Engineer: The target is a head-tail adaptor protein from Pseudomonadota, and the binder is an antibody Fv.

Target sequence: MTSPLAGLSRTIGSALSGIFFDAVLYRDAAAAGPNDWTPGAVTTTSYPCKALADAWSAYQIAGGMVAGSDAKVLILAASLSIEPQAGDRVTVRGETYALVSDGGSRPAVMGDPAKALWECRGRR

Starting design: VH: EVQLVESGGGLVQPGGSLRLSCAASGFTIDDTIIHWVRQSPGKGLEWVARIIPVFGLIRYADSVKGRFTISADTSKNTAYLQMNSLRAEDTAIYYCSRPDDNGNHALAYWGQGTLVTVSS VL: DIQMTQSPILLSASVGDRVTITCRASQDISNDLAWYQQRTNGSPRLLIYSATSLQSGVPSRFSGSRSGTDFTLTISSLQPEDIADYYCQQYFSLPYTFGAGTKVEIK

A model of the two together, with the target as the first chain:
């Protein structure tokens, strides 16, 4: 069965760009410290992208797929130069969402087979 | 030419139901966001609901949540607003609207509106 | 919800006058502010998006500006066809919210 998103990969940049908002993904990395007892600085790298954040449906929440306070964060894959991962933060429309996992079978980031979108779970 | 045409308004008693249609032409509704906005003398312009048909992403104003259902039928290029348990305060002109394709999300296109009157 | 406070409610001016309508947001909305014109029996028409950008097909006498949470629509030289109601609207977050409107008339 073809993914419902499979037909979008070639047209998303032109046909759907009006649906997404300008956004920024932030990723922290700790630098090595100058010695074993001094922690290194945390650096934050920003990655501009196109994103859309929205609430999960009531059915998805009631089925235990996501927590009720979580948001669905869609990122246009062509607009982001890296792959998002748990621990990243996405700011869109003045709200910042931490990309999270539930520690089980519900990952923080779910890619589509066509690589058109990253479907992420975001927590404010 | 981008065009939106609302229909389905009318007179209905409180507690009744109506279904509004937003027929789209000049674009495919899967390529955009469809909003319903209503206008009344008492409350002015009020956002009601939004659907992003390609993703099935739906949001409602608190005042209509649980009573109204927004949907889209891609094969008919039409969005719908099912209004149940109607109240007098739902009396308004209902517009469907969509943003421009330039990513700014302001509501660039509006239909002519359809009047809903909820009265005993 | 973000409250949009629009003033004045009624504005009477002469043809050729510079007309200014203001709108204040209850919180930061970035530049996500639109201005609409609505003529009698008409639908809203987008004039300004992103606080300052002129929509295609809108006369250049219309302009928008921003200072923090204060937004202004200016008509540099009022024309008879500009008789209408004018609304601001934030599209920063749902629910989208509108100002109460300004009626512009010619004296």

What is the site like?

Analyst: It combines a hydrophobic patch, including target Ile19, Phe20, Phe21, Leu52, Leu74 and Leu117, with charged Asp54 and Arg93. Numbering runs sequentially along each chain, and binder residues are marked VH or VL. All structures and binding effects here are computed estimates awaiting experimental confirmation.

Engineer: The first variant is VH D31S/L57I. VH Asp31 grazes target Ala15, Leu16 and Ile19, while VH Leu57 grazes Leu52, Asp54, Lys72 and Leu74. Is the predicted binder better or worse?

Analyst: Neither; it is predicted to be comparable, so the starting design stays. VH Ser31 remains peripheral, and VH Ile57 packs against target Asp54 without evident benefit.

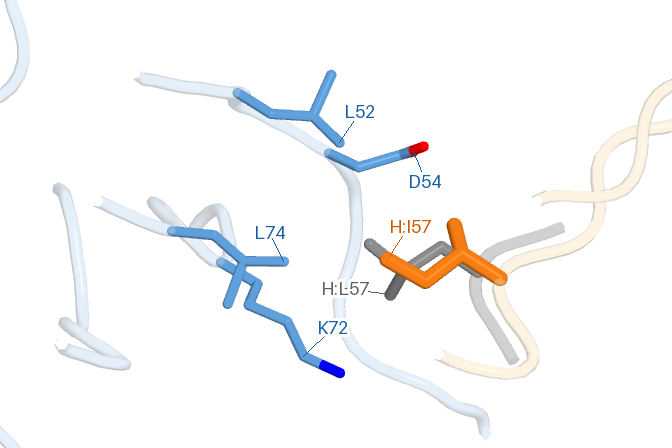
VH L57I near target Leu52, Asp54, Lys72 and Leu74, with the old side chain gray, the new one orange and target residues blue. Dashes in these pictures mark polar contacts in a single prediction; the description keeps to bonds found in a majority of the models.

Engineer: Take VH I52L with VL Y96R. VH Ile52 packs against target Ile19, and VL Tyr96 has no steady contact. Should I expect binding to stay intact or change?

Analyst: Expect a change for the worse. No reliable pose emerges. Leucine's different branching may fit poorly, or the added positive charge may be unwelcome, but the swaps cannot be separated.

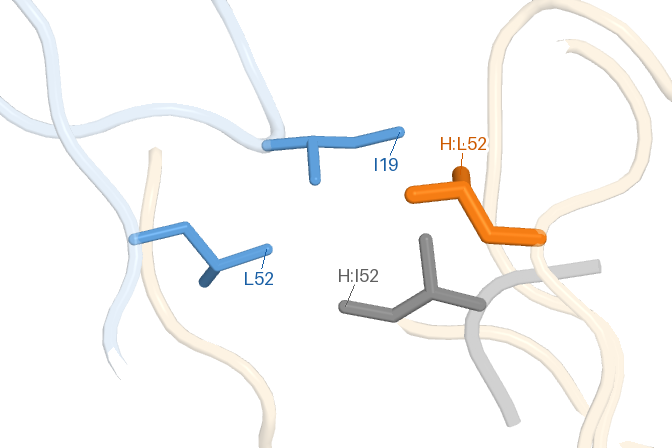
VH I52L beside target Ile19 and Leu52.

Engineer: In CDR-H3, VH His105 hydrogen-bonds to the backbone of target Gly18, Ile19 and Phe20, and packs against Ile19 and Phe21. Does VH H105N strengthen binding?

Analyst: No, predicted binding stays about the same, and the swap is not kept. The pose shifts, VH Asn105 retains only the Gly18 bond, and VL Tyr91 loses its backbone hydrogen bond to target Arg93. The contacts don't explain why this costs so little.

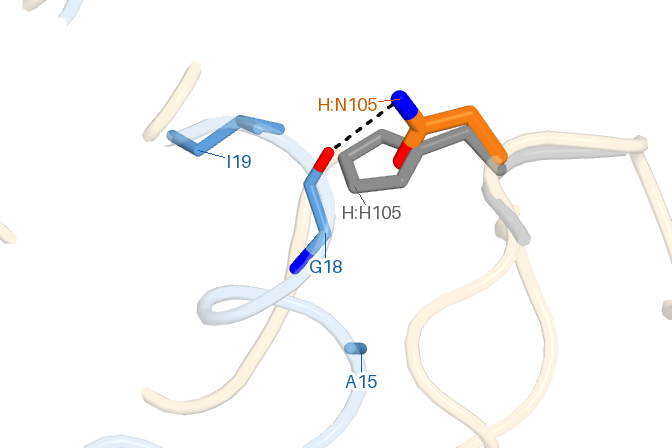
VH H105N near target Ala15, Gly18 and Ile19, with the old binder laid onto the new pose.

Engineer: Now VH I33T/D101N/H105N. Besides those histidine contacts, VH Ile33 packs against target Ile19, and VH Asp101 brushes Ser17 and Gly18. Would binding be unaffected?

Analyst: No, it is predicted to drop, and the pose becomes uncertain. Since VH H105N is tolerated alone, the other swaps or the combination are suspect. Threonine may cover target Ile19 less well than isoleucine.

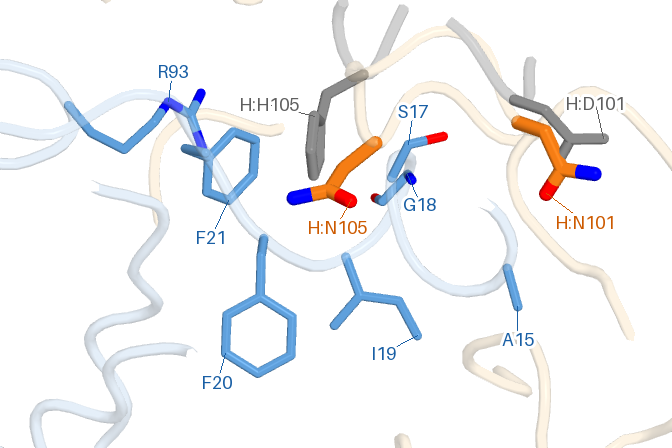
VH H105N and D101N near target Ser17, Gly18, Ile19, Phe20 and Phe21.

Engineer: VH Ile58 has no steady target contact. Does VH I58Y make a better or a worse binder?

Analyst: Neither, in the prediction, so the starting design remains. The tyrosine also makes no steady contact, which probably explains the indifference.

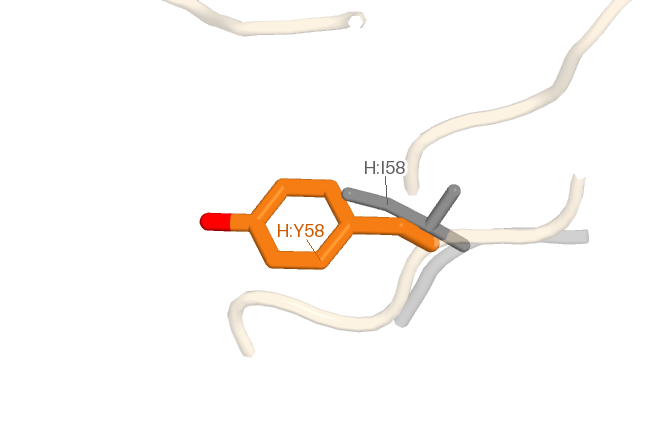
VH I58Y, with no target residue close enough to draw.

Engineer: Consider VH R50Q with VL F92Y. VH Arg50 forms a salt bridge with target Asp54, and VL Phe92 skims target Arg93. Should I expect binding to hold or change?

Analyst: Expect a change for the better, making this the best design so far. VH Gln50 hydrogen-bonds to target Arg93, and VL Tyr92 packs against Gly94. VH Ile33 gains packing on target Phe21, VH Leu57 on Leu52, and VL Leu94 on Arg93.

Besides the Asp54 bridge, the design loses VL Asp32's salt bridge to target Arg93, VH Phe55's packing on Leu117 and VH His105's bond to Ile19. Removing a positive charge near Arg93 plausibly helps, though neither swap can take sole credit.

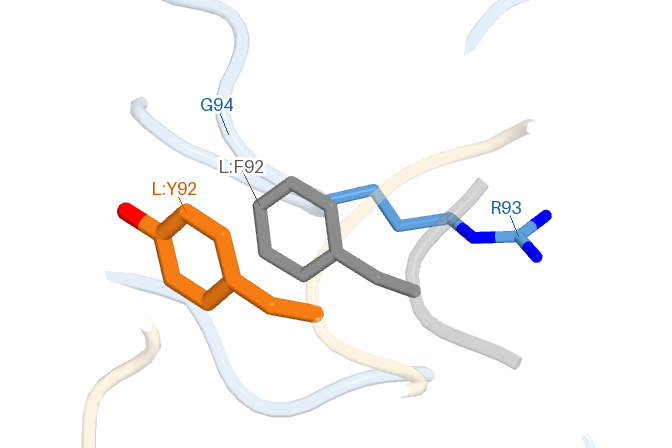
VL F92Y beside target Arg93 and Gly94.

Engineer: On that design, take VH R59L/G103L. VH Arg59 now only brushes target Asp54, and VH Gly103 brushes Gly18, Phe20 and Lys50. Does this strengthen binding?

Analyst: No, predicted binding weakens, with no dependable pose. Leucine may crowd the loop where glycine fits, or losing the positive charge near target Asp54 may matter.

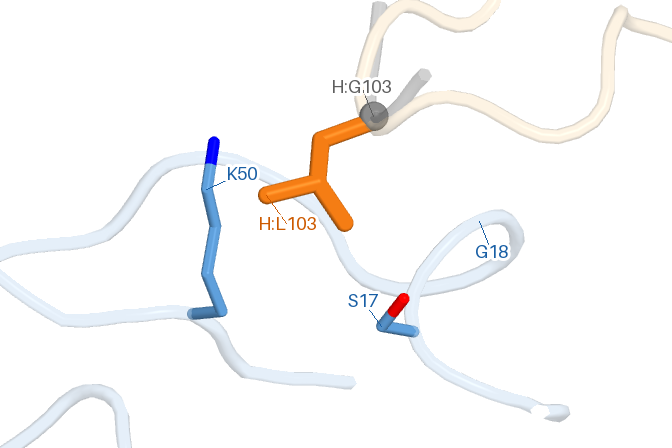
VH G103L near target Ser17, Gly18 and Lys50.

Engineer: Next is VH T32R/F55L with VL Y92D. VH Thr32 grazes target Ile19, VH Phe55 packs against Phe20, Leu52 and Leu74, and VL Tyr92 rests on Gly94. Would binding be unaffected?

Analyst: No, it is predicted to fall sharply, leaving no convincing pose. Two packing rings disappear and two charges arrive, and any of these changes could contribute.

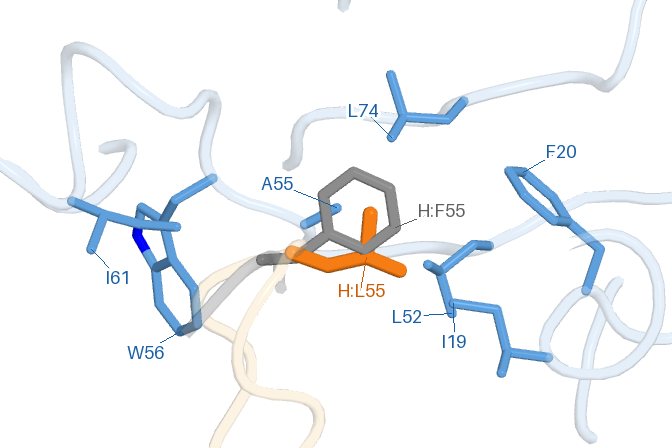
VH F55L near target Phe20, Leu52 and Leu74, with the variant laid onto the earlier design's pose.

Engineer: What about VH I52L/G103V with VL Y92L? VH Ile52 packs against target Ile19 and Leu52, VH Gly103 lies lightly against Gly18, Phe20 and Lys50, and VL Tyr92 contacts Gly94. Better or worse?

Analyst: A far worse binder is predicted, without a reliable pose. All the new side chains are hydrophobic, so shape probably matters as well as greasiness, though no single swap is isolated.

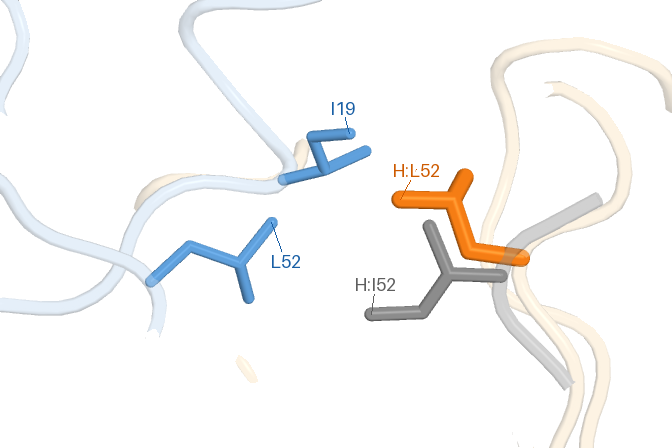
VH I52L beside target Ile19 and Leu52, with the variant laid onto the earlier design's pose.

Engineer: Now VH T32V/L57I/D101S. VH Thr32 grazes target Ile19, VH Leu57 packs against Leu52, Asp54 and Trp56, and VH Asp101 grazes Gly18. Should I expect binding to stay intact?

Analyst: Expect it to improve, and this becomes the best design so far. VH Val32 and VH Ser101 still touch only lightly, while VH Ile57 keeps target Leu52 and Asp54. VH Phe55 regains Leu117, and VH His105 loses its Gly18 bond. The hydrophobic patch may be better covered, but the cause is unclear, especially as VH L57I appeared earlier in a neutral variant.

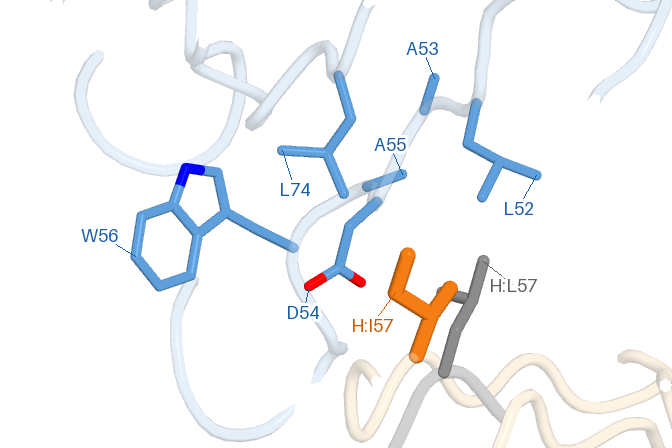
VH L57I near target Leu52, Asp54 and Trp56.

Engineer: From there, take VH G103L with VL Y92L/S93R. VH Gly103 skims target Gly18, VL Tyr92 packs against Gly94, and VL Ser93 skims target Arg93. Does this strengthen binding?

Analyst: No, predicted binding is much weaker, and the pose is unresolved. The new arginine might repel target Arg93. Replacements of VH Gly103 and VL Tyr92 also recur in losing variants, though always alongside other swaps.

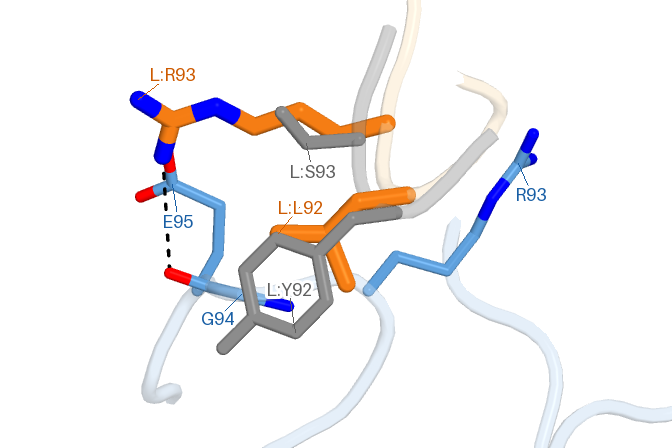
VL S93R and Y92L near target Arg93, Gly94 and Glu95.

Engineer: Consider VH F55L with VL Y96F. VH Phe55 packs against target Ile19, Phe20, Leu52, Leu74 and Leu117, and VL Tyr96 now hydrogen-bonds to Arg93. Would binding be unaffected?

Analyst: No, a large drop is predicted, with no trustworthy pose. Leucine probably fills the patch less fully, and phenylalanine lacks the hydroxyl for that hydrogen bond. Either loss, or both, could be responsible.

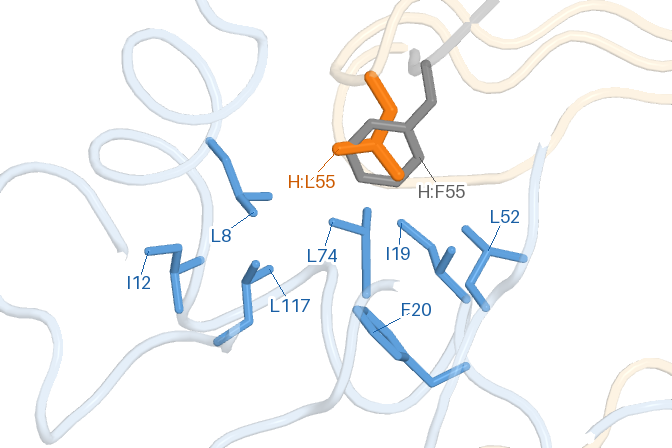
VH F55L among target Ile19, Phe20, Leu52, Leu74 and Leu117.

Engineer: VL Ser93 makes only slight contact with target Arg93. Does VL S93D alone give a better or a worse binder?

Analyst: A worse one, by the prediction. The aspartate lands near target Glu95, so repulsion is a likely cause. VH Arg59 gains a salt bridge to target Asp54, but VH Gln50 loses its Arg93 bond and VH Ile57 its packing on Leu52.

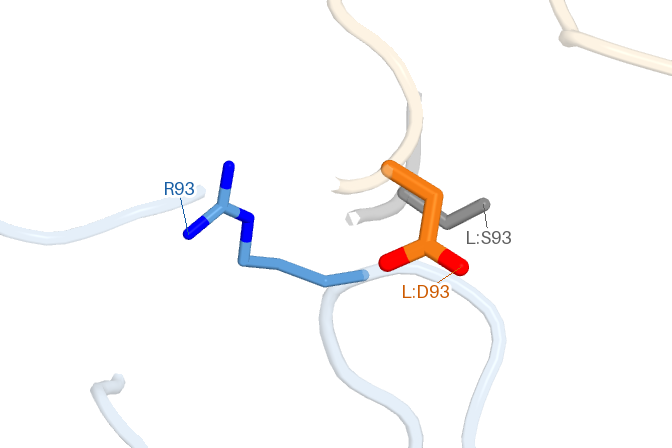
VL S93D beside target Arg93.

Engineer: VH Gln50 hydrogen-bonds to target Arg93 in the best design so far. Should I expect VH Q50R, restoring the original residue, to leave binding intact?

Analyst: Expect a change much for the worse, with no credible pose. Arginine here reached target Asp54 in the starting design, but in this background it probably confronts the like charge of Arg93.

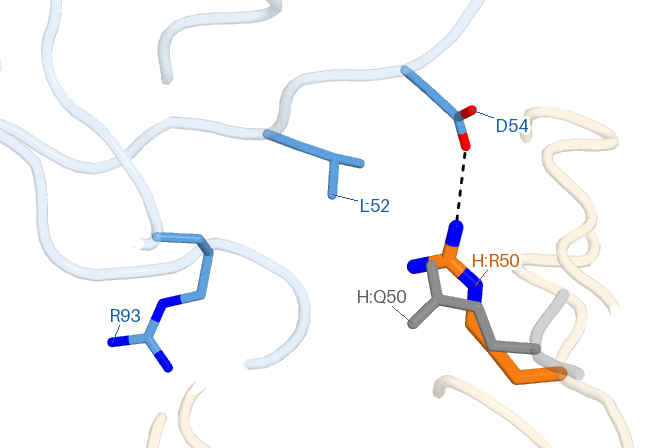
VH Q50R near target Leu52, Asp54 and Arg93.

Engineer: Does VH Q50E, replacing that same hydrogen-bonding glutamine, strengthen binding?

Analyst: Yes, predicted binding strengthens greatly, and the swap is kept. VH Glu50 forms a salt bridge with target Arg93, and VH Arg59 gains a hydrogen bond to the Ala53 backbone. Glutamate has glutamine's reach but adds a negative charge, so complementing Arg93 likely explains the gain.

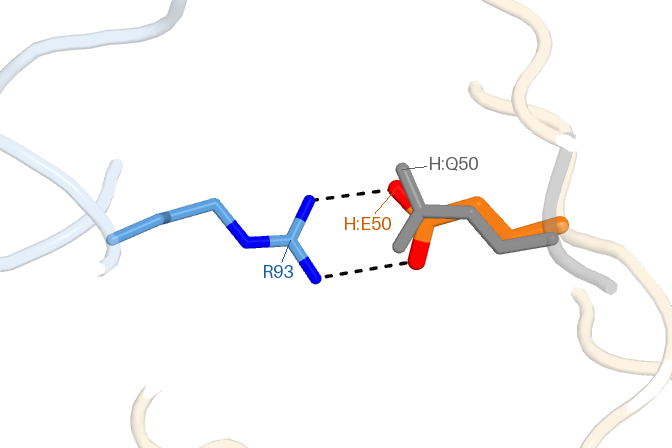
VH Q50E beside target Arg93.

Engineer: Which design is best overall?

Analyst: That one, carrying VH T32V/R50E/L57I/D101S and VL F92Y. It is predicted to bind far better than the start, although its modelled interface is only moderately certain.

Final design: VH: EVQLVESGGGLVQPGGSLRLSCAASGFTIDDVIIHWVRQSPGKGLEWVAEIIPVFGIIRYADSVKGRFTISADTSKNTAYLQMNSLRAEDTAIYYCSRPDSNGNHALAYWGQGTLVTVSS VL: DIQMTQSPILLSASVGDRVTITCRASQDISNDLAWYQQRTNGSPRLLIYSATSLQSGVPSRFSGSRSGTDFTLTISSLQPEDIADYYCQQYYSLPYTFGAGTKVEIK

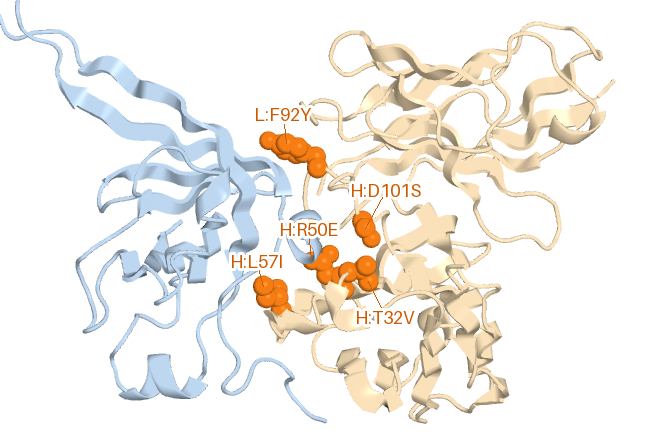
The whole final complex, with the target pale blue, the binder pale orange and side chains that differ from the start as orange spheres.

Engineer: So what does this target want from a binder?

Analyst: The predictions most clearly favor an acidic side chain at VH position 50, facing target Arg93, with VL Tyr96 hydrogen-bonding to that arginine and VL Leu94 packing against it. They also favor hydrophobic coverage: aromatic VH Phe55 on target Phe20, Leu52, Leu74 and Leu117, with branched VH Ile33, Ile52 and Ile57 on Phe21, Ile19 and Leu52, respectively. VL Tyr92 covers target Gly94, while VH Arg59 and VH His105 bond to the target backbone, though asparagine can replace that histidine in the starting design.

They disfavor positive charge facing target Arg93 and negative charge at VL position 93, near target Glu95. More tentatively, because these swaps come only in combinations, they argue against enlarging VH Gly103, putting leucine in place of VH Ile52 or VH Phe55, and replacing VL Tyr92 or VL Tyr96.